Biochemist: This site on Psittacicella arsenate reductase sets a partly hydrophobic helix beside polar loops bearing positive charges. How does a nanobody cover one while accommodating the other?

The target sequence is: MTESITVYGIKTCTTVRLHIKVLKEQGFNVDFHDYLSQGVDKDKFTQALQDLGWDQVINLRARNFATLGAEAKEYFKQLAQTKNHEFDEKGFALVQEQPRIIKRPLVERNGHFQLN

The starting nanobody is: QVKLEESGGGLVQAGGSLRLSCAASGRTSSIYLMGWFRQTPGKERELVAAILIGLGATHYADSVKGRFTISRDNAKSTVYLQMNSLKPEDTAVYYCAAADYYDYEFYWGPGTQVTVSS

Modelled complex:
């Protein structure tokens, strides 16, 4: 059976594009979700949080994270510091405004998310 | 920070073989992909081969398929490029590259020269 994988990221990211190319050559059925053109799906993001947590899903070192307002940055740091795995409405709204702060690539296999 | 260092380059006759090594050091646990690029003067770097660290899946440029093999040492953060049946067209500086979850650009090594004489 051909195994299906969904890769989540930014279409223009060269490291993500190479990751997808390698998976396809290995024979995986690869779907790509581009956060910028397709948005951040609430149900999928909730699953990613359950599997990984805010501390693993958000790239606190990203340039786009550094440009957030002070309150938003502190809010994400608290979510990450407590290793929260639960959906958070305020956190999700901020992610939808700036999806570039999500670590990439995120990989979904068999209904679960992992880093690579 | 991630640092990459290539070794194994040199001069070889056409039809010969070389094995390149790339050792990664520093924060290596977040590296998910490593690979090799090559560059000739006046041209952009081109992808030669890549390997996903977790799955071990590989990709090769068409020009090297069947001749080059990328592999990794599971116990070390090291990747290799076995280059067989070398051609003069393979002459280039070979660069090791790595990608991690925190920085969205490749980390690069300083490069190693491979020269294939006819």
């Amino acid at each position: 059976m051909t195994e299906s994988i969904t890769v989540y990221g930014i279409k223009t990211c060269t490291t993500v594009r190479l990751h997808i190319k390698v998976l396809k050559e290995q024979g995986f059925n690869v779907d790509f979700h581009d956060y910028l053109s397709q948005g951040v799906d609430k149900d999928k993001f909730t699953q990613a949080l359950q599997d990984l947590g805010w501390d693993q899903v958000i790239n606190l070192r990203a340039r786009n994270f550094a440009t957030l307002g002070a309150e938003a940055k502190e809010y994400f740091k608290q979510l990450a510091q407590t290793k929260n795995h639960e959906f958070d409405e305020k956190g999700f709204a901020l992610v939808q405004e700036q999806p570039r702060i999500i670590k990439r690539p995120l990989v979904e296999r068999n209904g679960h998310f992992q880093l690579n | 920070q991630v640092k990459l260092e290539e070794s194994g380059g040199g001069l070889v006759q056409a039809g010969g073989s070389l094995r390149l090594s790339c050792a990664a050091s520093g924060r290596t646990s977040s590296i998910y992909l490593m690979g090799w690029f090559r560059q000739t003067p006046g041209k952009e770097r081109e992808l030669v081969a890549a390997i996903l660290i977790g799955l071990g899946a590989t990709h090769y440029a068409d020009s090297v398929k069947g001749r080059f093999t990328i592999s990794r040492d599971n116990a070390k953060s090291t990747v290799y490029l076995q280059m067989n049946s070398l051609k003069p067209e393979d002459t280039a500086v070979y660069y090791c590259a790595a990608a991690d979850y925190y920085d969205y650009e490749f980390y690069w090594g300083p490069g190693t020269q491979v020269t294939v004489s006819s």

Structural biologist: All the structures and outcomes here are computed predictions, with none measured experimentally. Numbering runs sequentially along each chain, without an antibody scheme. Each candidate is made from, and compared with, the best design so far, called the parent.

Biochemist: What does R27->K/L52->M, in the binder's CDR1 and CDR2, do?

Structural biologist: It ranks lower and is dropped. Lysine keeps a positive charge near target R61, and methionine covers target H19, V22 and L23 as leucine does. Binder Y101 loses its contact with target P105 and a hydrogen bond to the N116 backbone, which may contribute.

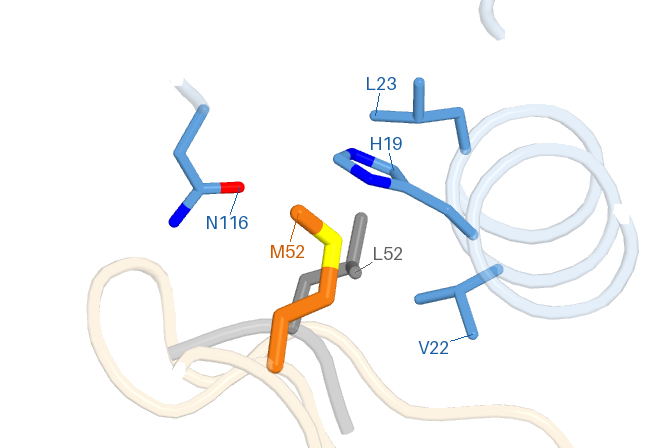
L52->M is shown with the old side chain gray, the new one orange, and target H19, V22, L23 and N116 blue. Only one of the repeated predictions is pictured each time, with dashes for its possible hydrogen bonds; the text goes by what most predictions agree on, which may be fewer bonds.

Biochemist: And Y32->F/Y104->D, in CDR1 and CDR3?

Structural biologist: Predicted affinity increases, making this the parent. Binder F32 trades a hydrogen bond to target T15 for packing, while staying against H19, P105 and N116. Binder D104 gives up tyrosine's hydrogen bond to target N59, but touches C13 and forms a salt bridge with target R104. Charge pairing plausibly helps, though neither mutation is isolated.

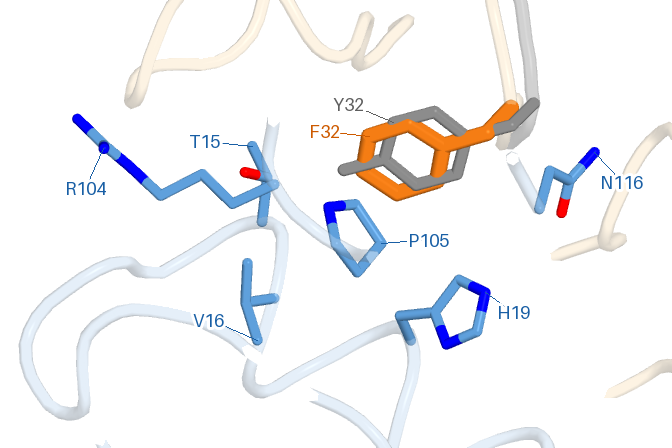
Y32->F appears among target T15, H19, P105 and N116.

Biochemist: What about H59->Y/A99->Q, in CDR2 and CDR3?

Structural biologist: That candidate is far less likely to bind, by the model. Tyrosine retains histidine's contacts with target K21, V22 and E25, and glutamine adds a hydrogen bond where alanine simply rests on target T15. However, binder F32, L47 and Y101 lose contact with target H19, L18 and K103, respectively. The added bulk may unseat them.

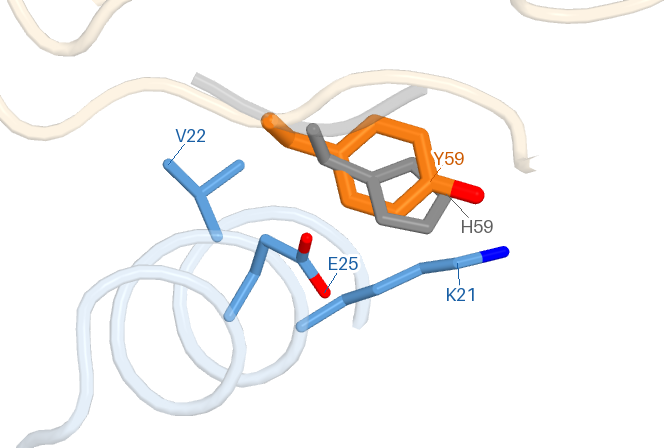
H59->Y is drawn beside target K21, V22 and E25.

Biochemist: How does L33->W in CDR1 fare?

Structural biologist: It ranks far lower. Leucine sits against target L18, whereas the tryptophan variant cannot be placed reliably. The ring may be too large, but there are no dependable contacts to confirm that.

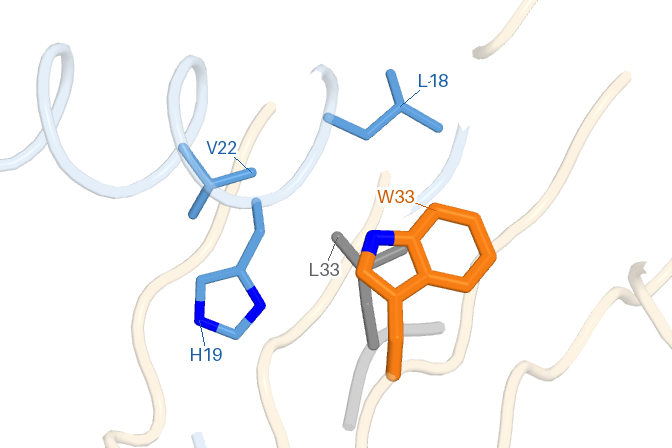
L33->W is shown with target L18, H19 and V22.

Biochemist: And L55->P/A99->G, in CDR2 and CDR3?

Structural biologist: Predicted affinity is about the same, so the parent stays. Binder residue 55 switches from target F28 to N116, and glycine only grazes target T15. Meanwhile binder L33 reaches T15, and binder D104 gains backbone hydrogen bonds with target T14 and T15. Gains and losses may cancel.

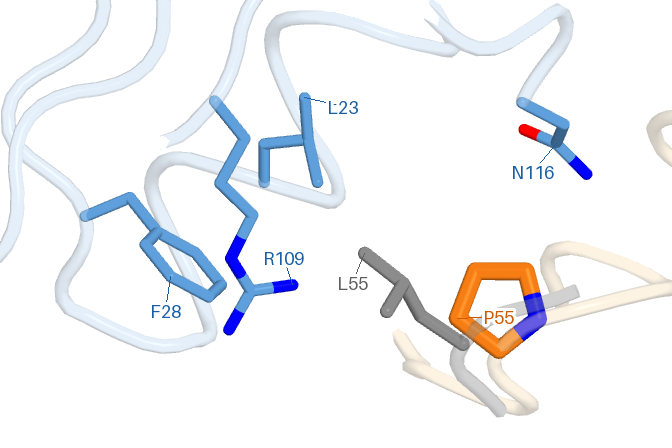
L55->P appears with target L23, F28, R109 and N116.

Biochemist: What happens with I53->V in CDR2?

Structural biologist: The ranking hardly moves, and isoleucine stays. It just brushes target N116, and the shorter valine makes no lasting contact, suggesting a peripheral position.

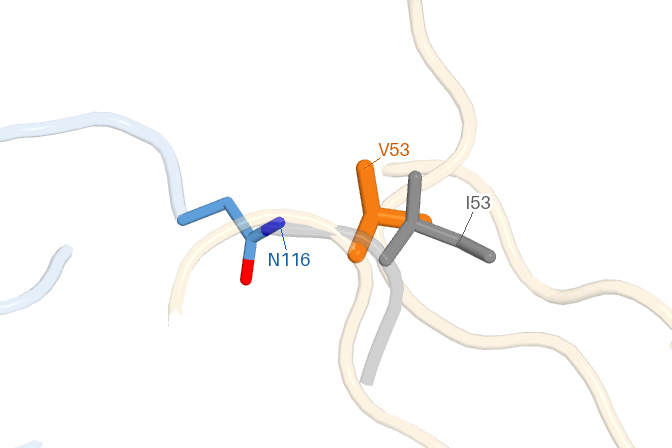
I53->V is drawn with target N116.

Biochemist: What about R27->K alone?

Structural biologist: It ranks level with the parent and is not kept. Arginine's packing against target R61 goes, but the like charges remain close, and binder Y102 gains a hydrogen bond to target K103. This hints that L52->M caused the earlier decline, although the parent differs.

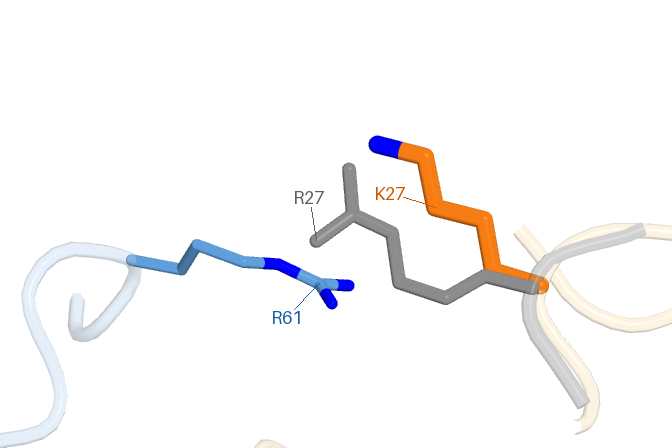
R27->K is shown near target R61.

Biochemist: And L55->I/F106->L, in CDR2 and CDR3?

Structural biologist: By the model, this candidate is more likely to bind, and both mutations carry forward. Isoleucine keeps the contact with target F28. Binder L106 holds target T14 and L18 but releases T15, while binder D104 gains backbone hydrogen bonds with T14 and T15. Removing the ring may let CDR3 settle against the helix, though either mutation could be responsible.

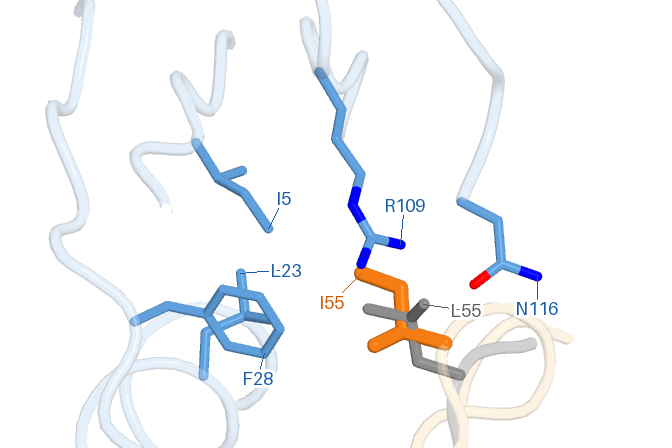
L55->I appears among target I5, L23, F28, R109 and N116.

Biochemist: What does Y101->T in CDR3 do?

Structural biologist: It ranks higher and becomes the parent. Tyrosine lies against target K103 and L115, whereas threonine only skims N59, K103, R104 and N116. A small polar group may suit these polar loops, but the contacts do not explain the gain.

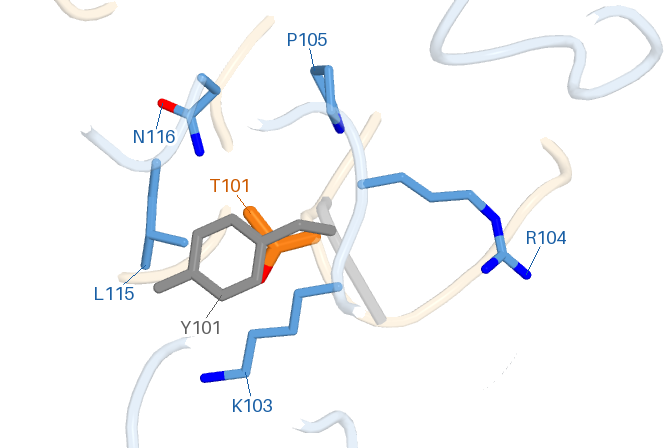
Y101->T is drawn with target K103, R104, P105, L115 and N116.

Biochemist: How about F32->T/D104->S, in CDR1 and CDR3?

Structural biologist: Predicted affinity decreases. Threonine hydrogen-bonds to target H19 but loses the ring's packing on T15 and P105. Serine keeps the backbone hydrogen bonds yet cannot form the salt bridge to target R104. New hydrogen bonds from CDR2 to target Q26 and N116 apparently fail to compensate.

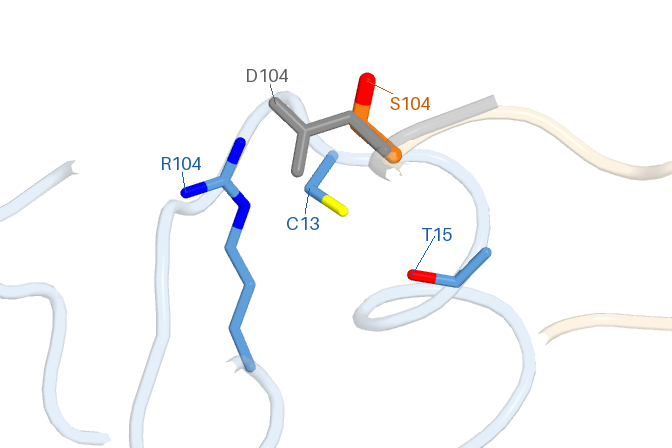
D104->S is shown beside target C13, T15 and R104.

Biochemist: And L52->I/D104->E, in CDR2 and CDR3?

Structural biologist: This pair ranks lower. Isoleucine meets the same target residues as leucine, and glutamate keeps the salt bridge to target R104 while adding one to R100. The contacts leave the decline unexplained, though altered branching or a longer acid might fit less comfortably.

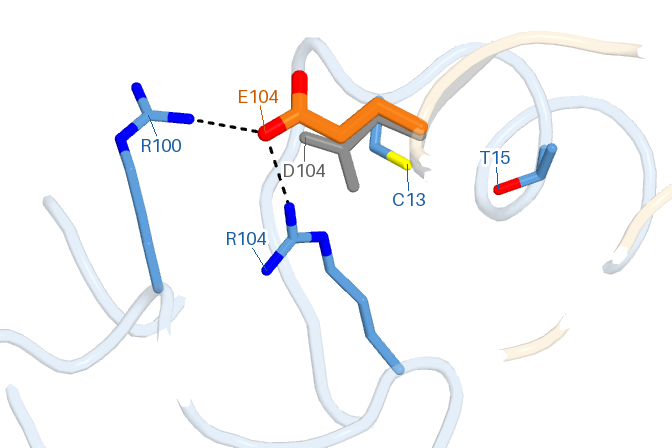
D104->E appears with target C13, T15, R100 and R104.

Biochemist: What comes of R27->H in CDR1?

Structural biologist: The model finds it about as likely to bind, so arginine stays. Histidine, mostly neutral, removes the like-charge pairing and scarcely meets target R61. That repulsion seems to cost little.

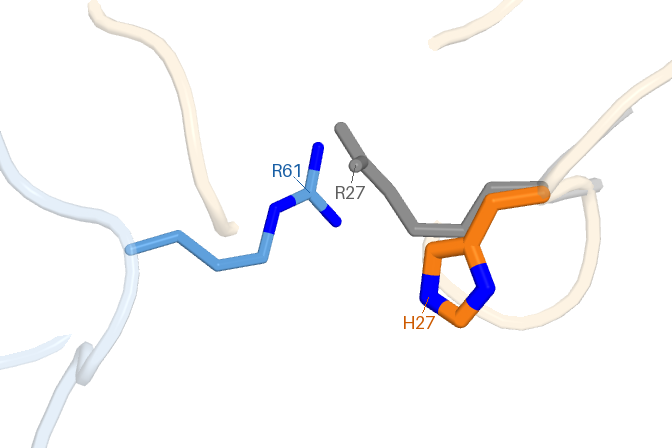
R27->H is drawn near target R61.

Biochemist: And A57->G in CDR2?

Structural biologist: Predicted affinity increases, and this becomes the parent. Alanine rests on target Q26, while glycine only brushes V22 and Q26. Nearby, binder I55 gains contacts with target L23 and V107. Losing the methyl group, or freeing the backbone, may let the loop seat isoleucine deeper in this hydrophobic patch.

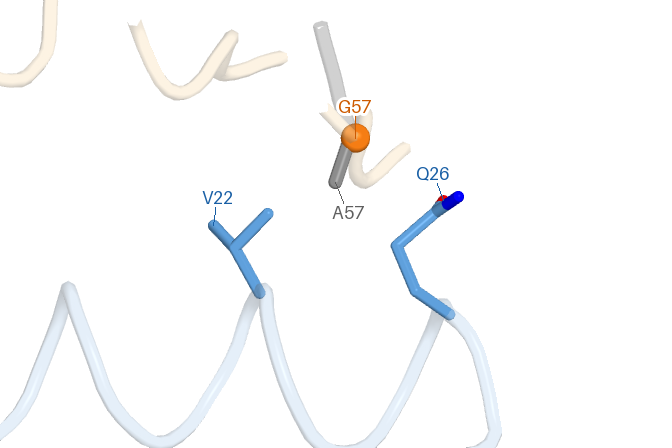
A57->G is shown with target V22 and Q26.

Biochemist: What about L33->Y/L106->N, in CDR1 and CDR3?

Structural biologist: Predicted affinity decreases sharply. Both parent leucines touch target L18, and binder L106 also meets T14, but the candidate has no trustworthy placement. A bulky ring, a polar amide or both may disrupt the hydrophobic cluster.

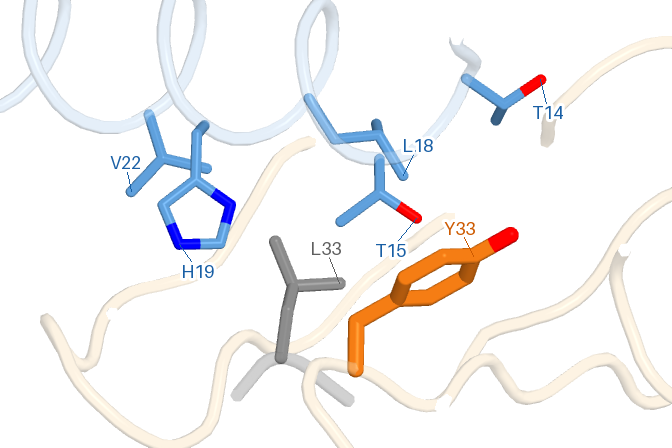
L33->Y appears with target T14, T15, L18, H19 and V22.

Biochemist: And L52->A/D104->N, in CDR2 and CDR3?

Structural biologist: It ranks much lower. Alanine loses target L23 and hardly reaches H19 and V22, although binder L33 picks up those two. Asparagine reduces the salt bridge with target R104 to a hydrogen bond, and the backbone bond to target T14 disappears. Lost packing and lost charge could both matter.

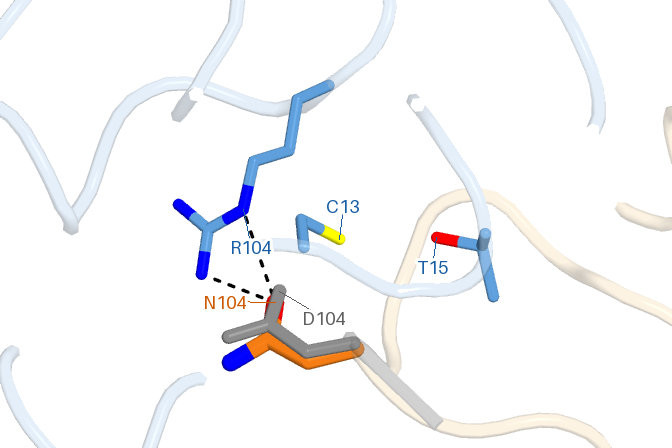
D104->N is drawn beside target C13, T15 and R104.

Biochemist: How does Y102->Q in CDR3 fare?

Structural biologist: It is less likely to bind, by the model. Glutamine preserves the backbone hydrogen bond to target N59 and the packing on N59 and R61, but loses K103. The broad ring probably offers a better surface for those long, basic side chains.

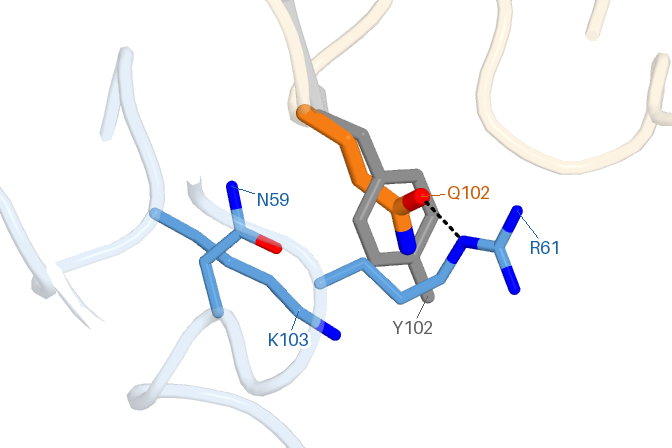
Y102->Q is shown among target N59, R61 and K103.

Biochemist: And E105->N in CDR3?

Structural biologist: Predicted affinity is essentially unchanged, and glutamate stays. Its hydrogen bond to target T14 gives way to glancing contact with T14 and T15, so that bond appears dispensable.

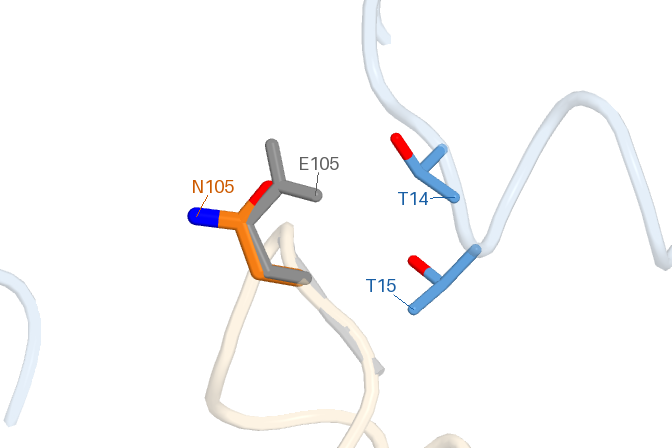
E105->N appears beside target T14 and T15.

Biochemist: Which design is best overall?

Structural biologist: The one carrying Y32->F/L55->I/A57->G/Y101->T/Y104->D/F106->L. It ranks far higher than the start, and its interface is predicted with confidence.

Its sequence is: QVKLEESGGGLVQAGGSLRLSCAASGRTSSIFLMGWFRQTPGKERELVAAILIGIGGTHYADSVKGRFTISRDNAKSTVYLQMNSLKPEDTAVYYCAAADTYDDELYWGPGTQVTVSS

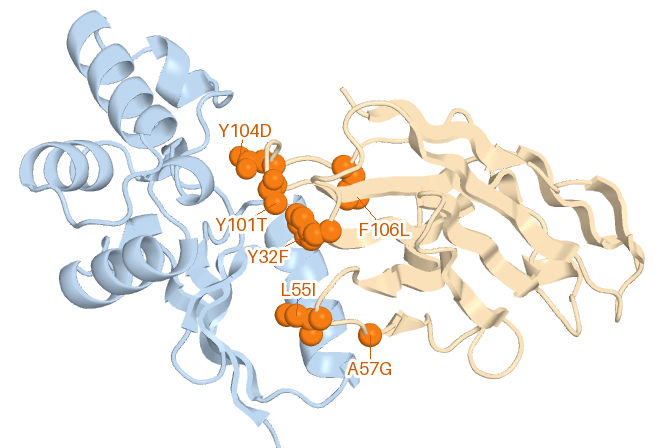
The final complex shows the target in pale blue and the binder in pale orange, with side chains that differ from the start as orange spheres.

Biochemist: So what does this target want from a binder?

Structural biologist: The predictions favor hydrophobic side chains of moderate size along the helix: binder L33, L47 and L106 around target L18, binder L52 over target H19, V22 and L23, and binder I55 against target L23, F28 and V107, with glycine nearby at 57. Binder F32 spans target T15, H19 and P105, while binder H59 and K65 meet target E25.

At the basic loops, they favor a small threonine at binder position 101, tyrosine at 102, and aspartate at 104 pairing with target R104, although the evidence for aspartate comes entirely from double mutations. Binder positions 27, 53 and 105 tolerate the substitutions tried. The predictions argue against large rings at binder position 33 and glutamine at 102 and, less certainly because the mutations come in pairs, against replacing L52, removing the charge at 104, or enlarging 59 and 99 together.